Scientist: Our starting design is an antibody Fv against a Hedgehog/Intein (Hint) domain-containing protein from Aliidongia.

Target: MVVLATVDGNDLTWIAADRSLIVTRHGRIIRFTSGDIDVVTAPGSTDPVADGAVAAGDCMRLLDFPKAQLFSVPAQSTLAATGQARVTLLHGEITTRSFTETGISHPLAWEFENHFYLDAETKRVWQSNQNVTPQLPPIKIRVLRPYSGDIA

Starting design: VH: DVQLVESGGGLVQPGGSRKLSCAASGFTFKKGFMHWVRQAPEMGLEWVAYIGRKLKTPYYGDTVKGRFTISRDNPKNTLFLQMTSLRSEDTAMYYCARLPTFDLYGLEIYDYWGQGTSVTVSS VL: NIMLTQSPSSLAVSAGERVTMSCKSTQSLPVLYKRNKFLAWYQQKPGQSPKLLIYWDSKRASGVPDRFTGSGSGTDFTLTINSVQPEDLAVYYCHQFQWFYTFGGGTKLEIK

Folding the sequences together gives this model.
Amino acid sequence: MVVLATVDGNDLTWIAADRSLIVTRHGRIIRFTSGDIDVVTAPGSTDPVADGAVAAGDCMRLLDFPKAQLFSVPAQSTLAATGQARVTLLHGEITTRSFTETGISHPLAWEFENHFYLDAETKRVWQSNQNVTPQLPPIKIRVLRPYSGDIA
Amino acid sequence: DVQLVESGGGLVQPGGSRKLSCAASGFTFKKGFMHWVRQAPEMGLEWVAYIGRKLKTPYYGDTVKGRFTISRDNPKNTLFLQMTSLRSEDTAMYYCARLPTFDLYGLEIYDYWGQGTSVTVSS
Amino acid sequence: NIMLTQSPSSLAVSAGERVTMSCKSTQSLPVLYKRNKFLAWYQQKPGQSPKLLIYWDSKRASGVPDRFTGSGSGTDFTLTINSVQPEDLAVYYCHQFQWFYTFGGGTKLEIK
Repeated sequence: MVVLATVDGNDLTWIAADRSLIVTRHGRIIRFTSGDIDVVTAPGSTDPVADGAVAAGDCMRLLDFPKAQLFSVPAQSTLAATGQARVTLLHGEITTRSFTETGISHPLAWEFENHFYLDAETKRVWQSNQNVTPQLPPIKIRVLRPYSGDIA
Repeated sequence: DVQLVESGGGLVQPGGSRKLSCAASGFTFKKGFMHWVRQAPEMGLEWVAYIGRKLKTPYYGDTVKGRFTISRDNPKNTLFLQMTSLRSEDTAMYYCARLPTFDLYGLEIYDYWGQGTSVTVSS
Repeated sequence: NIMLTQSPSSLAVSAGERVTMSCKSTQSLPVLYKRNKFLAWYQQKPGQSPKLLIYWDSKRASGVPDRFTGSGSGTDFTLTINSVQPEDLAVYYCHQFQWFYTFGGGTKLEIK
């Protein structure tokens, strides 16, 4: 279970009881920290998901692994629309647009396949399955109730 | 012992097609990215293509993109290069290789090369 | 794509001499592991397949003699052979493996 700790524009920081940390931007995981694992999306990335503008096309992310002293690792990927899918929310189901992201990081010999399920109207990412590092299985995110503003 | 053995080279006419094979042994083939690298007579090395392991995603050099197709058969430990629309500049020794990569759990440096198979595109 | 330019294209030296050859990339190689770049050097002796000498710009591969030294920063990389031996007759290629894979044009080393 994670708790929303901070909001900085579109960057949502979630903290688990074990002090693991996930930062999302428009549903893209842009930082993950747990134990010895720390991966961060670096400046200079081109990422339609993080920009809130998911469309078929190319992505280029730069990843830092500070604890491994590994920096600026490119991850190239392509987003493709893959139809519609129903996603279960807290109070029912919603039809979403499905996107599949297939990609590679050449320096890491790492292939990955991510999935995003977007609201057809708002483009909110309701559900995703994201690979953040070759050291972990994909992280599954389900938004049961959207964050709607200031924490007060 | 690691062994990479290329086959399928030979003489081919311009515009023709040819499929190269590379039989691998002595290592876990399905866990490695695999490459084709070529070397024209008295010329340097040119990277041609590589293919991923699980998703088998192919990547190509600019000079061959759209004409060559890399593929692999993991149960048979075999790498392939299907060449089409061949040109005289494709004349080269073609090497199958496994090249260096970084592993976040530790480092495995790969330097596996075959002996090569020669392709001659004669006008 | 990242292009690599090697110089000189060829050189000849006497055994025991020090040799330095250059590799320049058209773009920065920003990927770093413990401050080292994803650049390698290969040796290809006549009639043989290439053999890895140096990786991460300066780390010697297993079995490579201490006389081979790699260095560099930014876009400029150097391979040095401190005391050339007759068996070092080869063409030397630089290679980047950060973004796709490219090879330099090679430097041919001959022993007088």

How does it sit?

Colleague: All structures and outcomes here come from computation, not measurement. Numbering runs sequentially along each chain; H: marks heavy, L: light, and target residues have no prefix. CDR-H2 hydrogen-bonds to E111, CDR-H3 lies against L70, L108 and Q135, and the light chain reaches from M60 to Q76. Both chains meet the helical turn containing H106 and P107.

Scientist: What about H:G52T/H:T101S? The CDR-H2 glycine grazes E111, and the CDR-H3 threonine rests on A109.

Colleague: The pair is predicted to be beneficial and becomes the running best. H:T52 packs against E111 and hydrogen-bonds to it, while H:S101 stays on A109. The pose shifts: H:R53, H:K54 and H:L55 lose backbone bonds to E111, while H:L107 gains A68, L:F38 gains V73 and L:W56 gains L70. A hydroxyl plausibly suits the glutamate, but neither substitution is isolated.

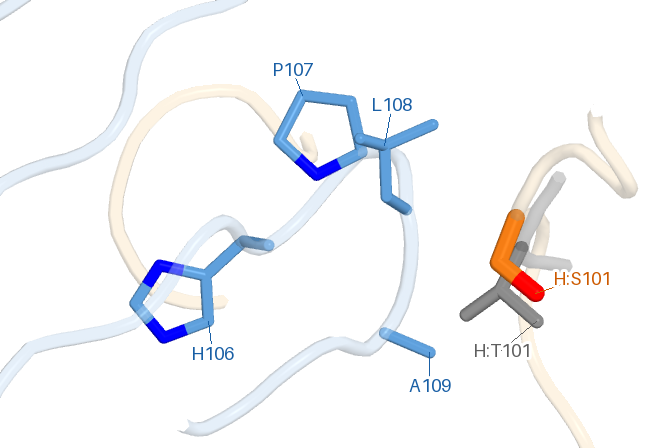
H:T101S beside H106, P107, L108 and A109, with the old side chain gray, the new one orange and target residues blue. In every panel, a dashed line is a polar contact in that particular model; the text counts only contacts that most of the models share.

Scientist: And L:F97Q/L:Y101P in CDR-L3, where the rings lie on P107 and H106, respectively?

Colleague: This variant is predicted to be deleterious. The glutamine only brushes those residues, the proline has no lasting contact, and L:F100 loses its backbone bond to H106. Flat rings probably cover this turn better, and proline may also distort the loop.

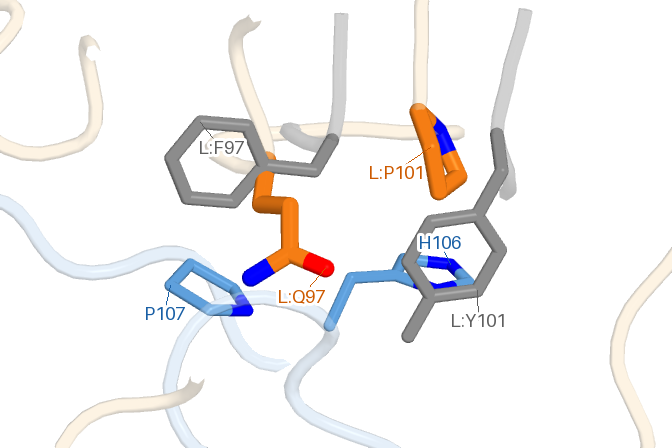
L:F97Q/L:Y101P with target H106 and P107.

Scientist: In the running best, L:K34 of CDR-L1 has no stable target contact. What does L:K34E do?

Colleague: The charge reversal is predicted to be beneficial, so it carries forward. The glutamate makes no stable contact either, leaving the gain unexplained by contacts.

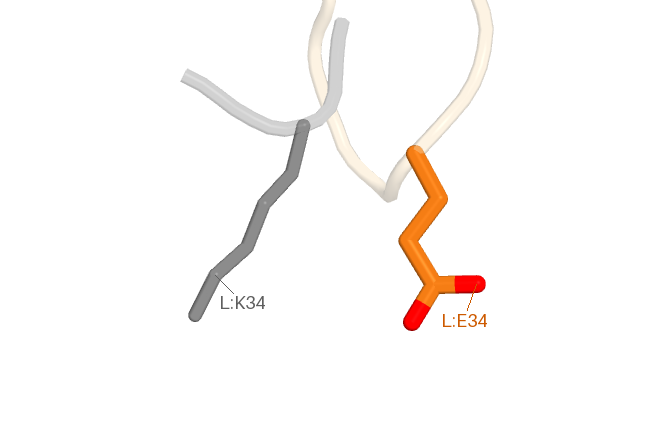
L:K34E, with no target residue near enough to draw.

Scientist: Take H:F33Y/L:F38I. H:F33 in CDR-H1 covers I104, A109 and W110; L:F38 in CDR-L1 covers L70, V73 and P107.

Colleague: Together they are predicted to be strongly deleterious. No reliable pose emerges, so I can't describe new contacts. An added hydroxyl may fit poorly against nonpolar residues, or isoleucine may fail to span the ring's patch.

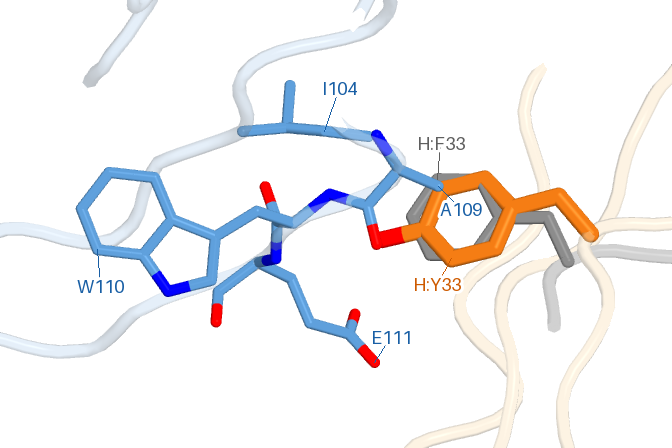
H:F33Y with target I104, A109, W110 and E111.

Scientist: How about H:L104V/L:F38S? The CDR-H3 leucine touches F65, L108, P134 and Q135, and L:F38 sits as before.

Colleague: The prediction is strongly deleterious. Valine keeps the leucine's partners except Q135, while serine merely skims P107. Lost hydrophobic coverage is a likely cause. Both variants replacing L:F38 fare badly, though each carries another substitution.

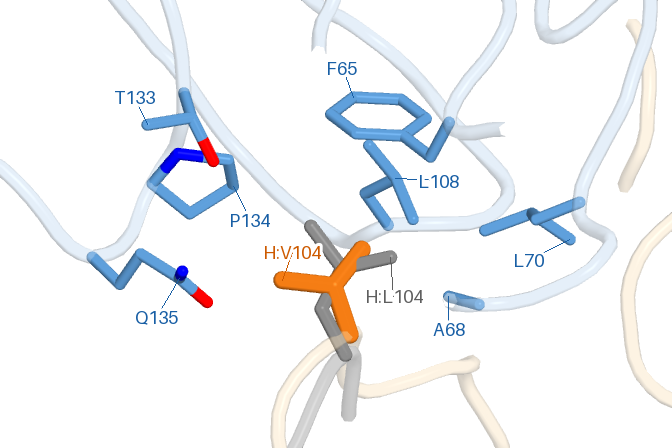
H:L104V with target F65, A68, L70, L108, T133, P134 and Q135.

Scientist: H:F102 in CDR-H3 leans on L70 and bonds backbone to backbone with P107. What happens with H:F102V?

Colleague: It is predicted to be neutral, and the running best stands. Valine keeps the backbone bond and packs on L108 instead, suggesting that the ring is dispensable.

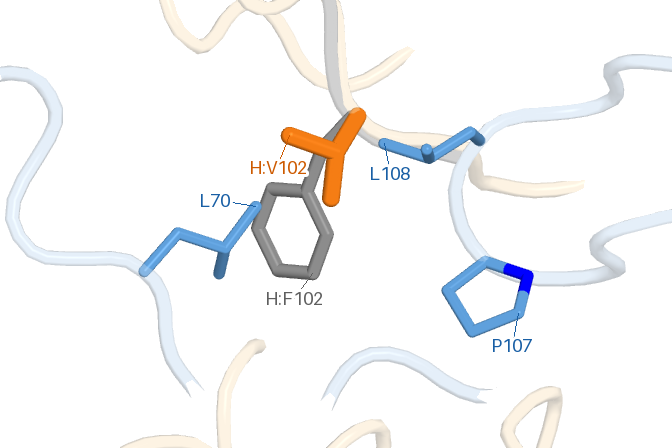
H:F102V with target L70, P107 and L108.

Scientist: And H:R53N in CDR-H2, where arginine just grazes A109?

Colleague: Neutral is the prediction here too. Asparagine has no persistent contact, but there was probably little to lose.

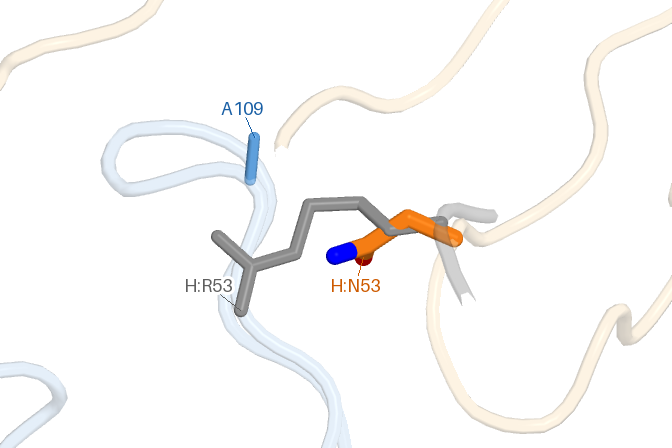
H:R53N with target A109.

Scientist: H:G106 in CDR-H3 has no regular partner on the target. What about H:G106P?

Colleague: Proline is predicted to be beneficial and joins the running best. It makes no steady contact itself, but neighboring H:Y105 now packs on D36 and I37 and moves its hydrogen bond from the backbone of Q135 to that of D38. Meanwhile H:L104 loses P134 and L:W99 loses M60. Proline restricts the backbone, so it may hold the loop in a shape that presents the tyrosine better.

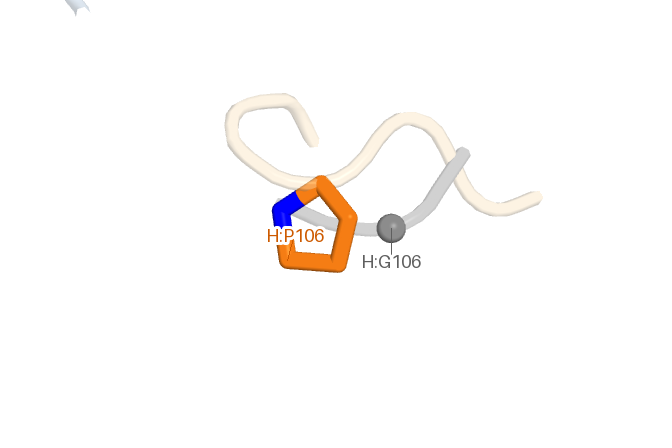
H:G106P, with no target residue near enough to draw.

Scientist: H:S101 rests on A109. How does H:S101H fare?

Colleague: That substitution is predicted to be neutral and isn't kept. Histidine touches both L108 and A109, and elsewhere H:Y59 gains I104 while L:L32 loses L62. There seems to be room for a ring, but no reward.

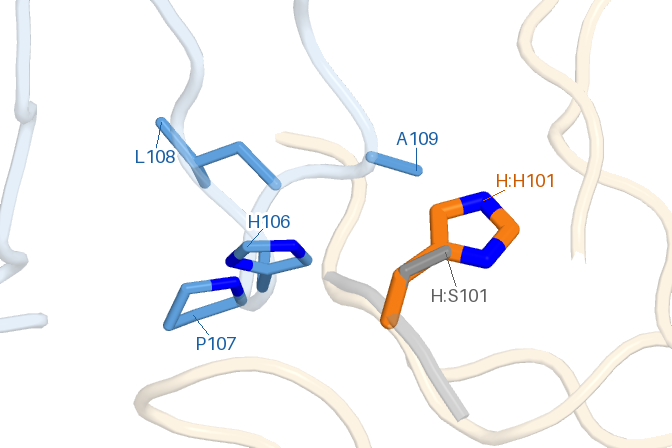
H:S101H with target H106, P107, L108 and A109.

Scientist: Consider H:Y50L in CDR-H2. The tyrosine packs against I104 and H106 and hydrogen-bonds to H106.

Colleague: The swap is predicted to be neutral, leaving the running best unchanged. Leucine hardly reaches H106, but H:Y59 picks up I104 and L:Y101 hydrogen-bonds to H106. Those tyrosines may compensate.

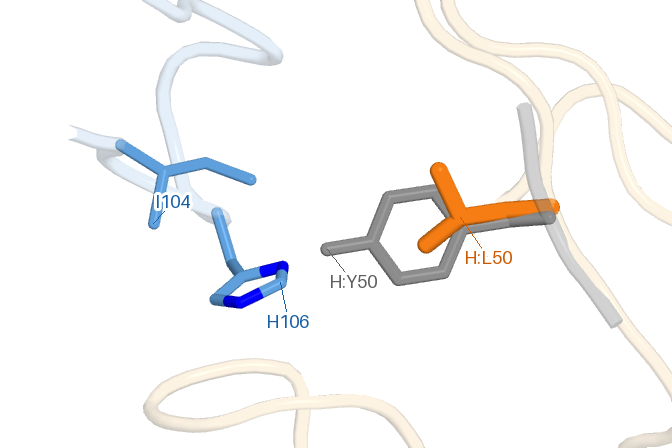
H:Y50L with target I104 and H106.

Scientist: What of L:N36L/L:Y101S? The CDR-L1 asparagine contacts L70 and F71, bonding to the F71 backbone, and the tyrosine lies on H106.

Colleague: This pair is predicted to be deleterious. Neither new residue holds a contact, and leucine's side chain cannot hydrogen-bond. As with L:Y101P, the L:F100 backbone bond to H106 disappears. The tyrosine may support that bond, though it is never replaced alone.

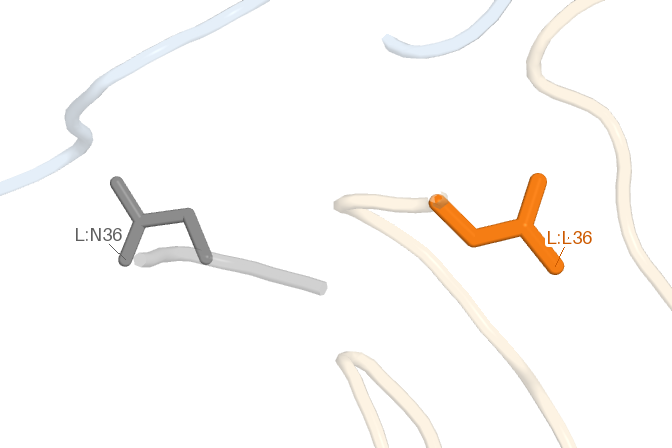
L:N36L, with the old binder overlaid on the new pose and no target residue near enough to draw.

Scientist: H:L107 in CDR-H3 packs against L70. And H:L107E?

Colleague: On its own, it is predicted to be strongly deleterious. Glutamate doesn't settle on the target, and H:Y105 loses D36, I37 and the D38 backbone bond. A charge probably suits the nonpolar L70 poorly and unsettles the loop; new contacts from H:Y59 and H:F102 don't make up for it.

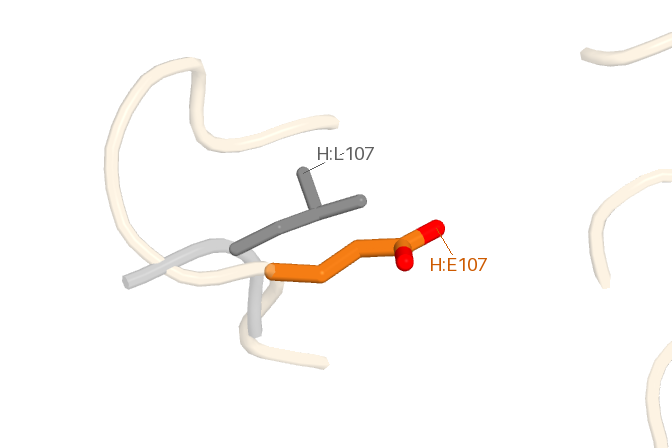
H:L107E, with the old binder overlaid on the new pose and no target residue near enough to draw.

Scientist: L:W56 in CDR-L2 also touches L70. What does L:W56R do?

Colleague: It is predicted to be neutral, so tryptophan stays. Arginine hydrogen-bonds to the Q69 backbone, perhaps offsetting the lost packing. Its long, flexible side chain may let it reach a polar partner.

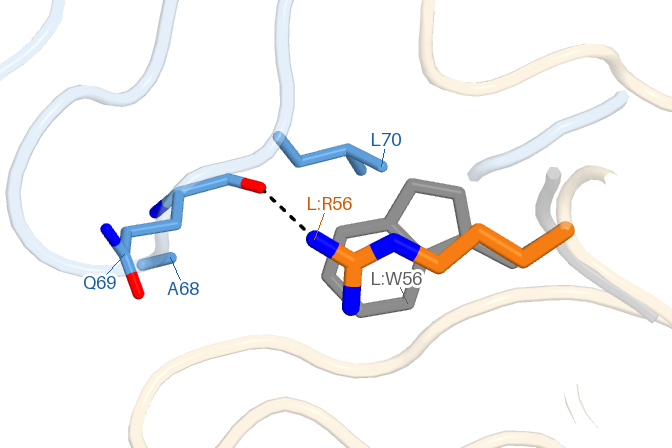
L:W56R with target A68, Q69 and L70.

Scientist: And L:L32F in CDR-L1, where leucine sits against L62?

Colleague: The prediction is neutral, and it isn't carried forward. Phenylalanine also packs on L62, so either hydrophobic side chain seems to serve.

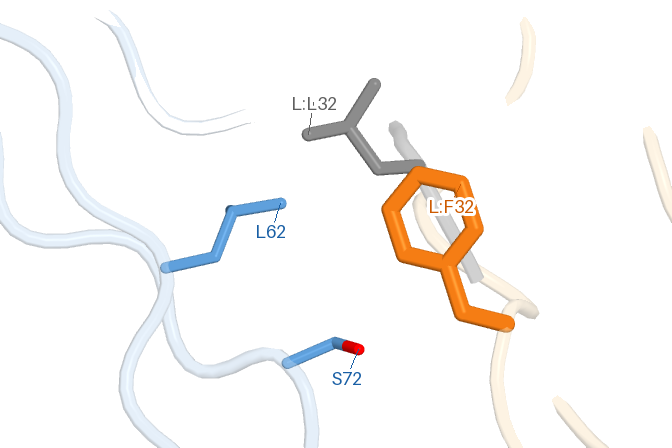
L:L32F with target L62 and S72, the old binder overlaid on the new pose.

Scientist: What about H:L104R/L:Y33L? H:L104 now contacts F65, L70, L108 and Q135, while L:Y33 in CDR-L1 has no consistent partner.

Colleague: The combination is predicted to be strongly deleterious. Arginine only brushes Q135, and L:L33 makes no lasting contact. H:F102 loses its bond to P107, and H:Y105 loses I37 and the D38 bond. With H:L104V in mind, I suspect this hydrophobic patch favors leucine's size and character, although neither variant isolates that position.

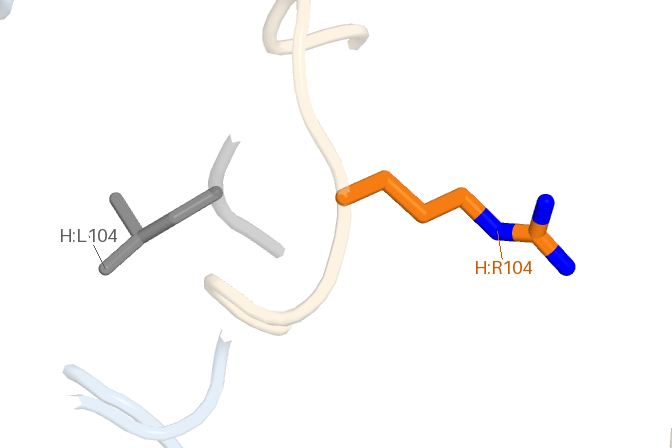
H:L104R, with the old binder overlaid on the new pose and no target residue near enough to draw.

Scientist: Which design is best overall?

Colleague: The one carrying H:G52T/H:T101S/H:G106P/L:K34E. It is predicted to be far better than the start, with a confidently modelled interface.

Final design: VH: DVQLVESGGGLVQPGGSRKLSCAASGFTFKKGFMHWVRQAPEMGLEWVAYITRKLKTPYYGDTVKGRFTISRDNPKNTLFLQMTSLRSEDTAMYYCARLPSFDLYPLEIYDYWGQGTSVTVSS VL: NIMLTQSPSSLAVSAGERVTMSCKSTQSLPVLYERNKFLAWYQQKPGQSPKLLIYWDSKRASGVPDRFTGSGSGTDFTLTINSVQPEDLAVYYCHQFQWFYTFGGGTKLEIK

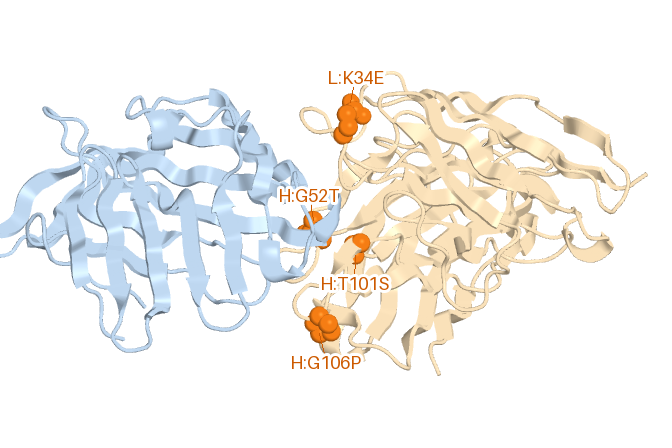
The whole final complex, with the target pale blue, the binder pale orange and side chains that differ from the start as orange spheres.

Scientist: So what does this target want from a binder?

Colleague: The predictions favor nonpolar coverage of F65, L70, V73, P107 and L108. The clearest case is leucine at H:107. Paired variants also point to leucine at H:104 and phenylalanine at L:38, and more tentatively to H:F33, L:F97 and L:Y101 along the stretch from I104 to W110.

Around that core, they favor proline at H:106, with H:Y105 reaching the D38 backbone, and glutamate at L:34. H:T52 bonding to E111 and L:N36 bonding to the F71 backbone look useful, though neither is isolated. H:50, H:53, H:101, H:102, L:32 and L:56 each tolerate the single substitution tried on the running best.

They argue against putting charge at H:104 or H:107, shrinking H:L104 or L:F38, and stripping the rings from H106 and P107 in pairs.